Shaping a small helical binder against holo-[acyl-carrier-protein] synthase

Our target was a bacterial holo-[acyl-carrier-protein] synthase, with this sequence: MVKGVGIDIVSVKRIEKILNTYGYRFIKRILSDSELKELEKKGNTAEFLAGRFAVKEAITKTLDKATPFNQIEIIYNENSKPMVRNFPDIFISISHEKDFAIAVAIRVKI

The starting design was an 83-residue minibinder: MLTPEERERRREAVFAKAERKAAKYVPGLSPAEVRRKAEAFLLDVDLEDPEDADDDVQAFIYDLAVLYGDGSPERLAAIRADR

Folding the sequences together gives this model.
């Protein structure tokens, strides 16, 4: 049974503008420690952050209680599918298009 | 070292400041949306370093204005000037 659905879309260009001004503070507020290490391996910081911002916004729309974004950890399983660590009841998907990232989160009863 | 009461008081002040500035600079976001986003970004600010906490609030308001505002260079500059 679906308990909640969240969706969000994020402009990569708007993320780039933030990175040019308050980049470190923004990154620190969005990413967990493990995700910070993952970012170091990526070639496009703004695109990566847009995806993570979008999916964490989508996730928080399904939650009943406030959770800081940097405490929401996105990991990948052996099939390279994104998952939310410690939230087995939340399923996510992230998609990128040139100037935007879009994400969906579906929370179910277990 | 702050007492639990002092920490709560300072946390509420941080959130109140963020909400006041968001109402001024990002009027397109509802108070409920602002509160949810403040909880996502500001819940773990360093309450023992008020100057750094103020810098976090300023960055938060700038980020909201960039993400959800009209992109006006004048508004963004006003946010940065409003210490």
């Amino acid at each position: 049974m679906v308990k909640g659905v969240g969706i969000d879309i994020v402009s990569v260009k708007r993320i780039e503008k933030i990175l040019n001004t308050y980049g470190y503070r923004f990154i620190k507020r969005i990413l967990s420690d493990s995700e910070l290490k993952e970012l170091e391996k990526k070639g496009n910081t703004a695109e990566f952050l847009a995806g993570r911002f979008a999916v964490k916004e989508a996730i928080t729309k399904t939650l009943d209680k406030a959770t800081p974004f940097n405490q929401i950890e996105i990991i990948y399983n052996e099939n390279s599918k994104p998952m939310v660590r410690n939230f087995p009841d939340i399923f996510i998907s992230i998609s990128h298009e040139k100037d935007f990232a879009i994400a969906v989160a579906i929370r179910v009863k277990i | 070292m702050l007492t639990p009461e002092e920490r709560e008081r300072r946390r509420e002040a941080v959130f109140a400041k963020a909400e006041r500035k968001a109402a001024k600079y990002v009027p397109g976001l509802s108070p409920a949306e602002v509160r949810r986003k403040a909880e996502a970004f500001l819940l773990d600010v360093d309450l023992e370093d008020p100057e750094d906490a103020d810098d976090d609030v300023q960055a938060f308001i700038y980020d909201l204005a960039v993400l959800y505002g009209d992109g006006s260079p004048e508004r963004l500059a006003a946010i940065r000037a409003d210490r």

The site was mostly helical. The target offered nonpolar and aromatic side chains such as Ile18, Tyr22, Phe26, Phe53 and Phe69, the basic Arg14, Lys17, Arg25 and Arg29, the acidic Glu57, and a loop from Ala66 to Pro68. The binder met it mainly with its second and third helices and the loop between them.

Every structure and binding effect here was computed, and none was measured. Each variant was made from the best design so far, the template, and compared with it.

We began with K37R/A59F. Once these mutations were made, the binder was predicted to grip the target far more loosely than the template did. Arg37 kept lysine's salt bridge to the target's Glu57. In the third helix, Ala59 had rested on the target's Tyr22, whereas phenylalanine also reached Arg25, Phe26 and Arg29. Meanwhile the binder's Ala40 lost its backbone hydrogen bond to the target's Phe69. The ring may have wedged the surfaces apart, though neither mutation was tried alone.

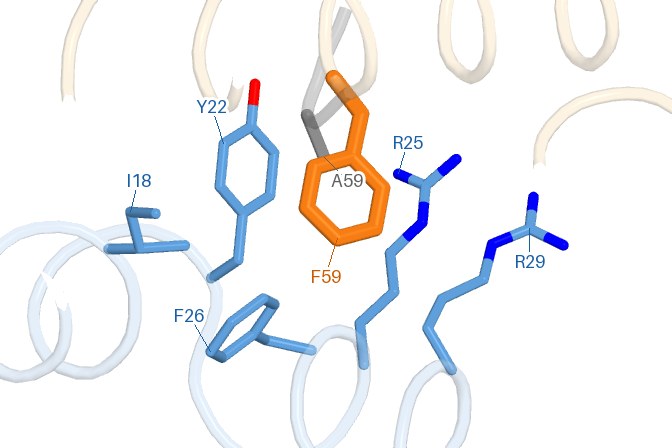
A59F is shown with the target's Ile18, Tyr22, Arg25, Phe26 and Arg29, the old side chain in gray, the new in orange and target residues in blue. The close-ups each come from a single predicted structure, whose polar contacts are dashed; the text counts only contacts that most of the models share.

In this binder, D44S/Y68W reduced predicted binding. Asp44, in the connecting loop, had formed a salt bridge with the target's Arg29 and a hydrogen bond with Asn70; serine only grazed Asn70. At the end of the third helix, Trp68 lay against the target's Phe53 but gave up tyrosine's hydrogen bond to Glu57. Either polar loss could have mattered.

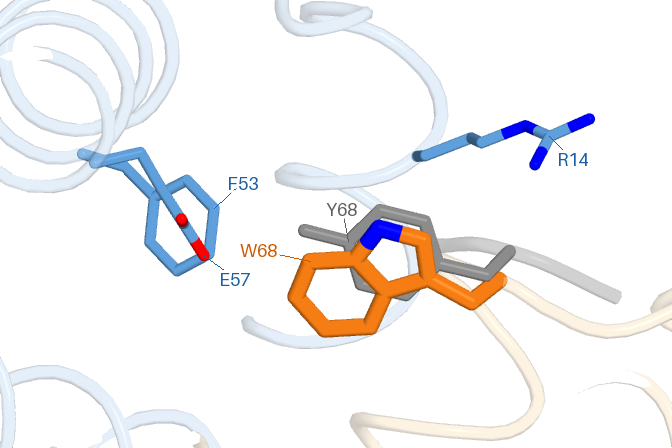
Y68W is shown with the target's Arg14, Phe53 and Glu57.

Predicted affinity after F41E/D44N stood above the template's. Phe41, in the second helix, had nestled among the target's Phe26, Arg29, Ile30, Phe53 and Phe69. Glutamate kept Arg29 and Ile30 and formed a salt bridge with the arginine, although it sat near the like-charged Glu57. Asn44 retained the hydrogen bond to the target's Asn70 without aspartate's salt bridge. The pairing with Arg29 had thus moved, but the contacts did not reveal which mutation helped. This variant became the template.

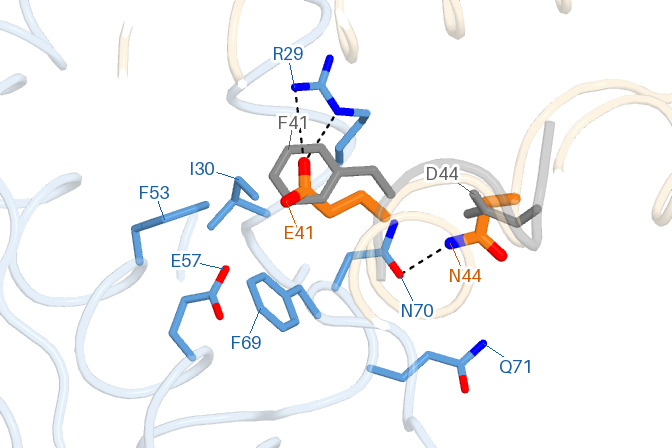
F41E/D44N is shown with the target's Arg29, Ile30, Phe53, Glu57, Phe69, Asn70 and Gln71.

Following V66I/L67S, modelled binding was sharply reduced. In the third helix, Val66 and Leu67 had both covered the target's Ile18 and hydrogen-bonded through their backbones to Arg14, with Leu67 also reaching Phe53. Ile66 touched just Arg14 and Lys17, and Ser67 just Arg14, with a hydrogen bond. Withdrawing nonpolar cover from Ile18 and Phe53 was a plausible cause.

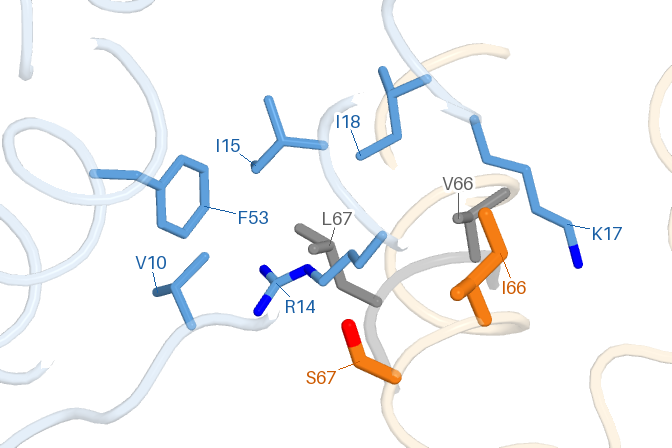
V66I/L67S is shown with the target's Val10, Arg14, Ile15, Lys17, Ile18 and Phe53.

The interaction made by the D52S variant was computed to lose strength against the template. Asp52, early in the third helix, had formed a salt bridge with the target's Arg25, which the short, neutral serine hardly reached. With nothing else changed, this suggested that the charge pair was useful.

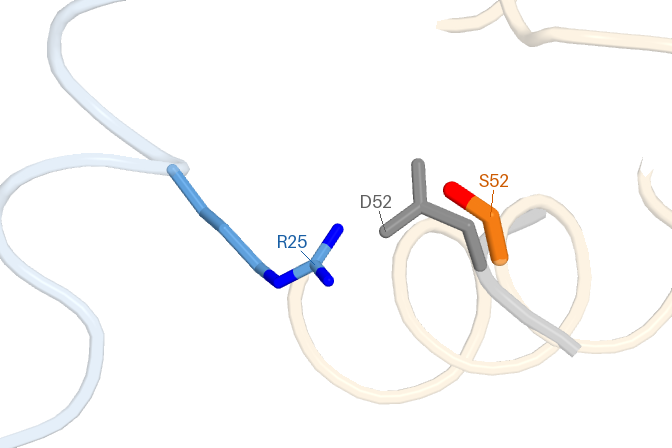
D52S is shown with the target's Arg25.

Compared with the template, V45E/A59M produced looser predicted binding. Neither valine nor glutamate at loop position 45 made steady contact with the target. Met59 extended beyond alanine's partners, the target's Tyr22 and Arg25, to Phe26 and Arg29, while the binder's Glu41 and Asp52 lost their salt bridges. As with phenylalanine, a large side chain here may have disturbed the arginines, although Glu45 could have contributed.

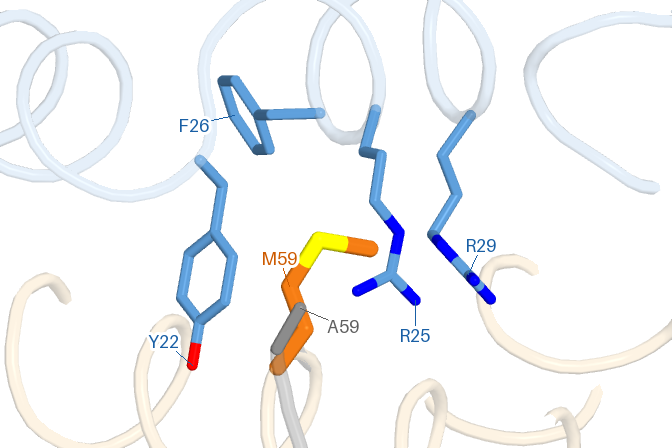
A59M is shown with the target's Tyr22, Arg25, Phe26 and Arg29.

With L43Y/Y68I in place, the binder was expected to hold the target more loosely than the template did. Tyr43, in the loop, lay on the target's Pro68 just as leucine had, finding no new partner. Tyr68 had only brushed the target's Arg14, Phe53 and Glu57 in this template, and isoleucine made no lasting contact. Such small differences did not readily explain the outcome.

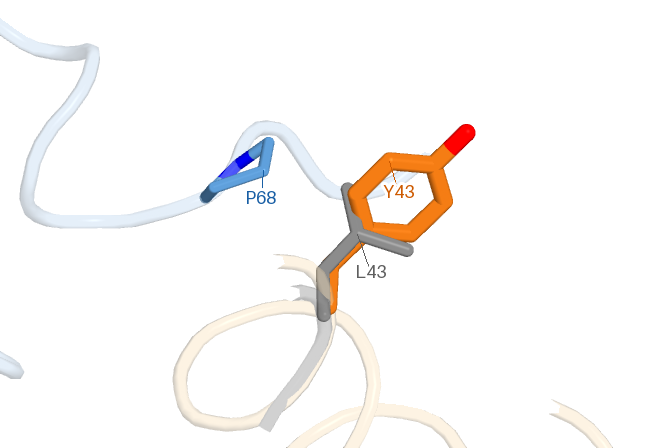
L43Y is shown with the target's Pro68.

In this binder, A40I weakened computed binding. Ala40, in the second helix, had sat against the target's Phe69, the two backbones joined by a hydrogen bond. Isoleucine still touched Phe69 and added Thr60, but that bond disappeared. The branched side chain probably kept the backbones from approaching closely enough.

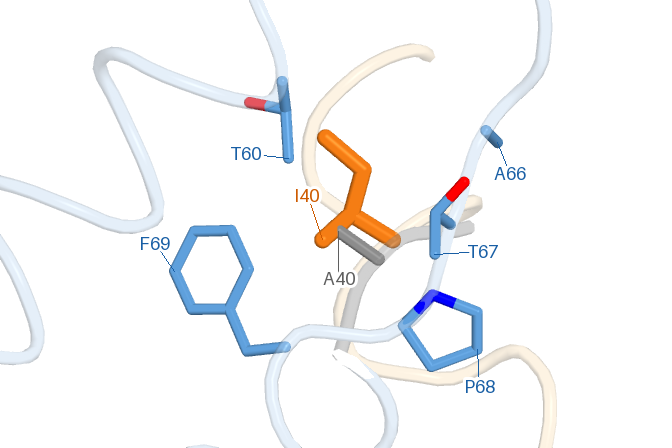
A40I is shown with the target's Thr60, Ala66, Thr67, Pro68 and Phe69.

Modelled affinity after D63Q/V66L fell below the template's. Asp63, in the third helix, had touched the target's Ile18 and paired with Arg29. Glutamine kept Ile18, added Phe53 and replaced the salt bridge with a hydrogen bond. Leu66 retained valine's packing partners, but both it and the binder's Leu67 lost their backbone hydrogen bonds to the target's Arg14. The longer side chains may have displaced this end of the helix.

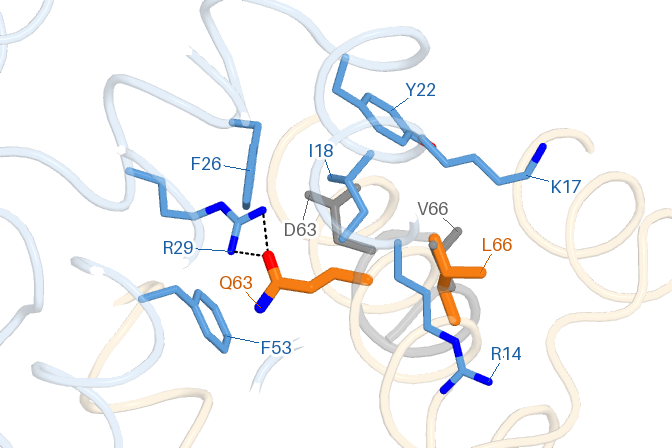
D63Q/V66L is shown with the target's Arg14, Lys17, Ile18, Tyr22, Phe26, Arg29 and Phe53.

Following A59V/D63S, predicted binding was enhanced. Val59 kept alanine's contacts with the target's Tyr22 and Arg25 and added Phe26, stopping short of Arg29, which phenylalanine and methionine had reached. Ser63 stayed on the target's Ile18 and surrendered the salt bridge to Arg29. The binder's Glu39 and Asn44 also gained contact with the target's loop. A modest filler at 59 and a small neutral residue beside Ile18 may have seated the helix better, though their shares could not be separated. Both mutations were carried forward.

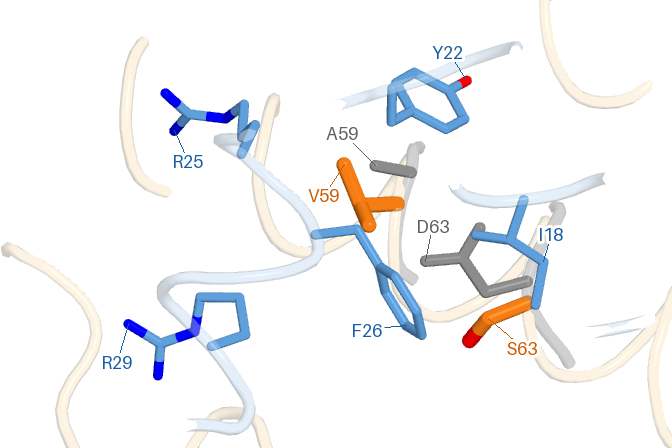
A59V/D63S is shown with the target's Ile18, Tyr22, Arg25, Phe26 and Arg29.

The D56N variant made a weaker computed interaction than this new template. Asp56, in the third helix, had formed salt bridges with the target's Arg25 and Arg29. Asparagine, similar in shape but neutral, merely leaned on Arg29, and the binder's Asp52 lost its hold on Arg25 too. The negative charge appeared to organize this basic patch.

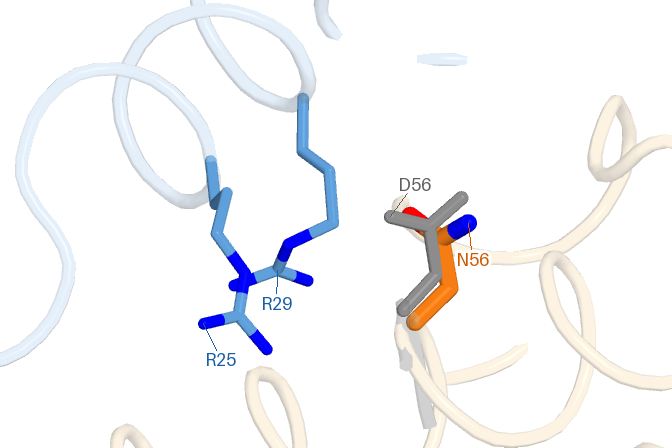
D56N is shown with the target's Arg25 and Arg29.

E41F, when compared with the template, produced tighter predicted binding. By now Glu41 had no salt bridge, only a backbone hydrogen bond to the target's Arg29 and contact with Phe69. The restored phenylalanine kept that bond and settled against Phe26, Arg29 and Ile30, while the binder's Tyr68 regained its hydrogen bond to Glu57. This largely nonpolar pocket seemed to prefer a ring. That hinted that D44N had driven the earlier gain, although the surrounding sequence had since changed. This variant became the template.

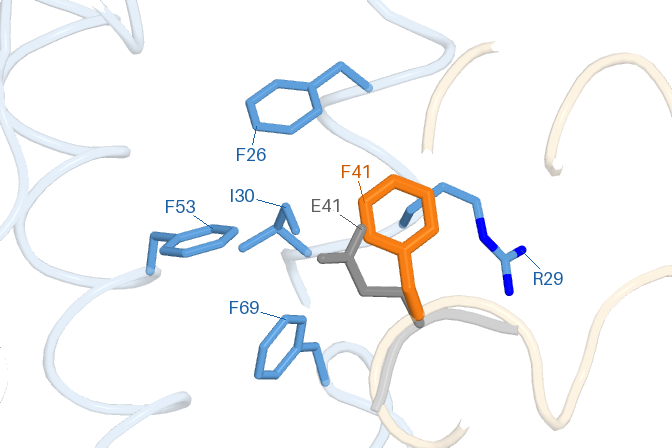
E41F is shown with the target's Phe26, Arg29, Ile30, Phe53 and Phe69.

Once N44E/R80Y was introduced, the binder's predicted grip was looser than the template's. Asn44 had hydrogen-bonded to the target's Arg29 and Asn70; the longer glutamate kept only the contact with Pro68. In the fourth helix, Tyr80 added the target's Tyr22 to arginine's contact with Thr21. The binder's Arg36 also let go of the target's Thr60 and Lys61. The lost hydrogen bonds offered a likely explanation, without clearing Tyr80.

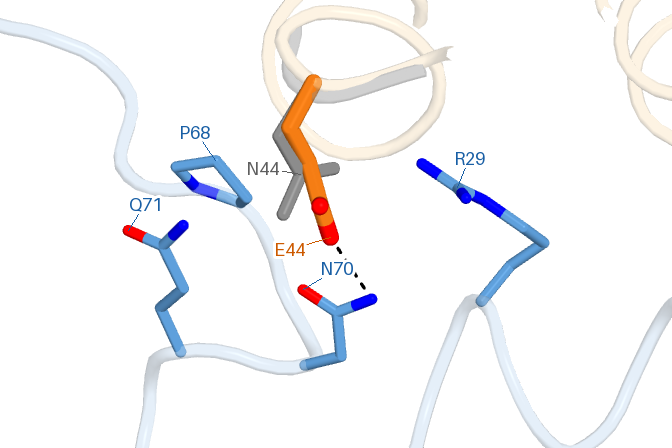
N44E is shown with the target's Arg29, Pro68, Asn70 and Gln71.

In this binder, R11L/E51D left modelled binding essentially unaltered. Position 11, in the first helix, and position 51, in the third, had no steady target contact before or after, which fitted the outcome. The template was retained.

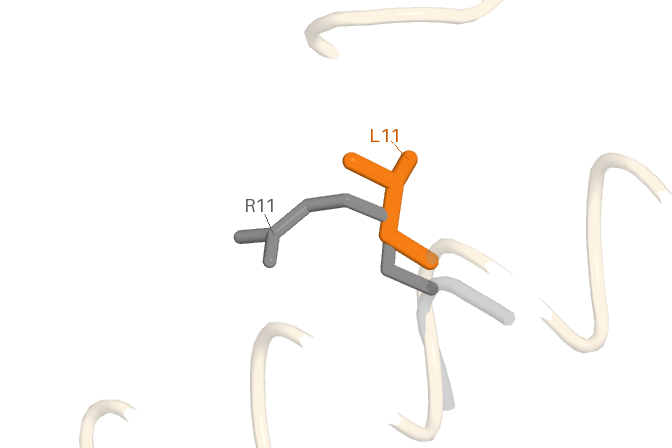
R11L is shown, with no target residue near enough to be drawn.

Computed affinity after Y62A/Y68F stood below the template's. Tyr62, in the third helix, had spread across the target's Ile18, Thr21 and Tyr22 and hydrogen-bonded to Thr21; alanine reached only Tyr22. Phe68, lacking a hydroxyl, could not keep the hydrogen bond to the target's Glu57. Losing the broad Tyr62 surface looked costly, but the two effects were not separated.

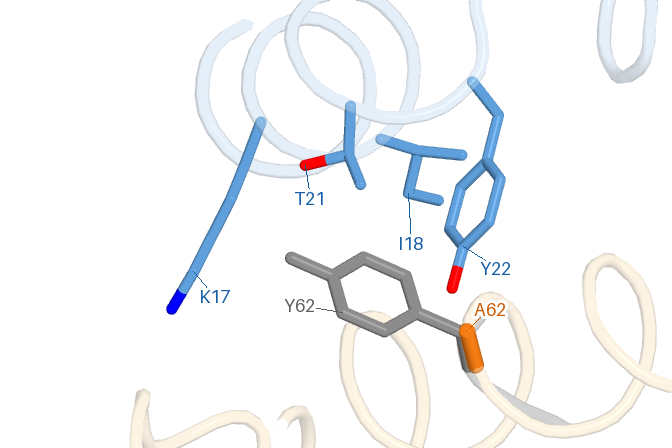
Y62A is shown with the target's Lys17, Ile18, Thr21 and Tyr22.

Following V45S, predicted binding was about the same. Valine and serine alike only skimmed the target's Arg29 from the loop. The binder's Tyr68 lost its hydrogen bond to the target's Glu57 without evident cost, suggesting that this bond was not essential. The mutation was not kept.

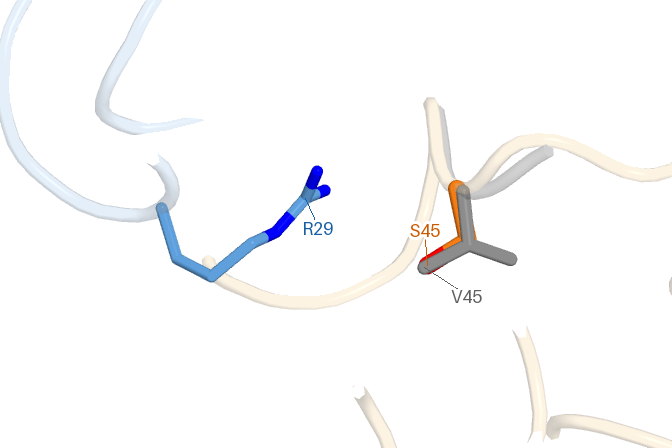
V45S is shown with the target's Arg29.

The best design overall was therefore the E41F variant, which differed from the start by D44N/A59V/D63S. It was predicted to bind far better than the start, with a confidently modelled interface.

Its sequence was: MLTPEERERRREAVFAKAERKAAKYVPGLSPAEVRRKAEAFLLNVDLEDPEDADDDVQVFIYSLAVLYGDGSPERLAAIRADR

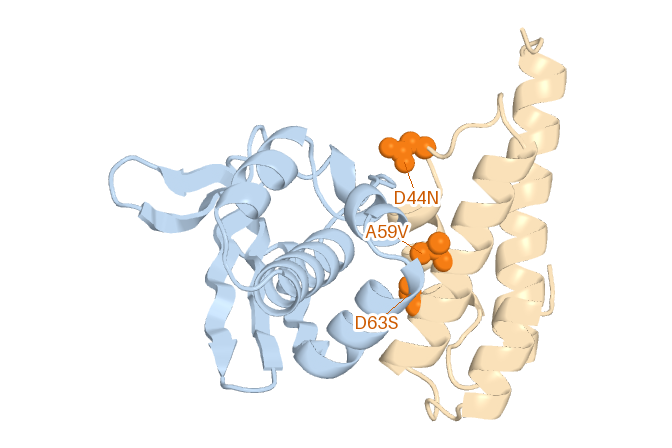
The final complex is shown with the target in pale blue, the binder in pale orange and side chains that differ from the start as orange spheres.

So what did this target want? From single mutations, the predictions favored aspartates at binder positions 52 and 56, facing the target's Arg25 and Arg29, phenylalanine at 41 against Phe26 and Ile30, and a small alanine at 40, allowing the backbone bond to Phe69.

From paired mutations, and so less certainly, they favored asparagine at binder position 44 beside the target's Asn70, valine at 59 against Tyr22 and Phe26, and serine at 63. They also favored keeping the binder's Tyr62, Val66 and Leu67 over the target's Ile18, with the latter two bonded through their backbones to Arg14. The binder's Arg36 and Lys37 paired with the target's Glu57 in the final model, though their value was not isolated, and every variant replacing Tyr68 fared worse, always alongside another mutation.

The predictions argued against bulk at binder positions 40 and 59, neutralizing 52 or 56, and stripping nonpolar surface from 62 or 67. They favored side chains that fitted the available space while preserving the backbone hydrogen bonds and the charge pairs around the target's Arg25.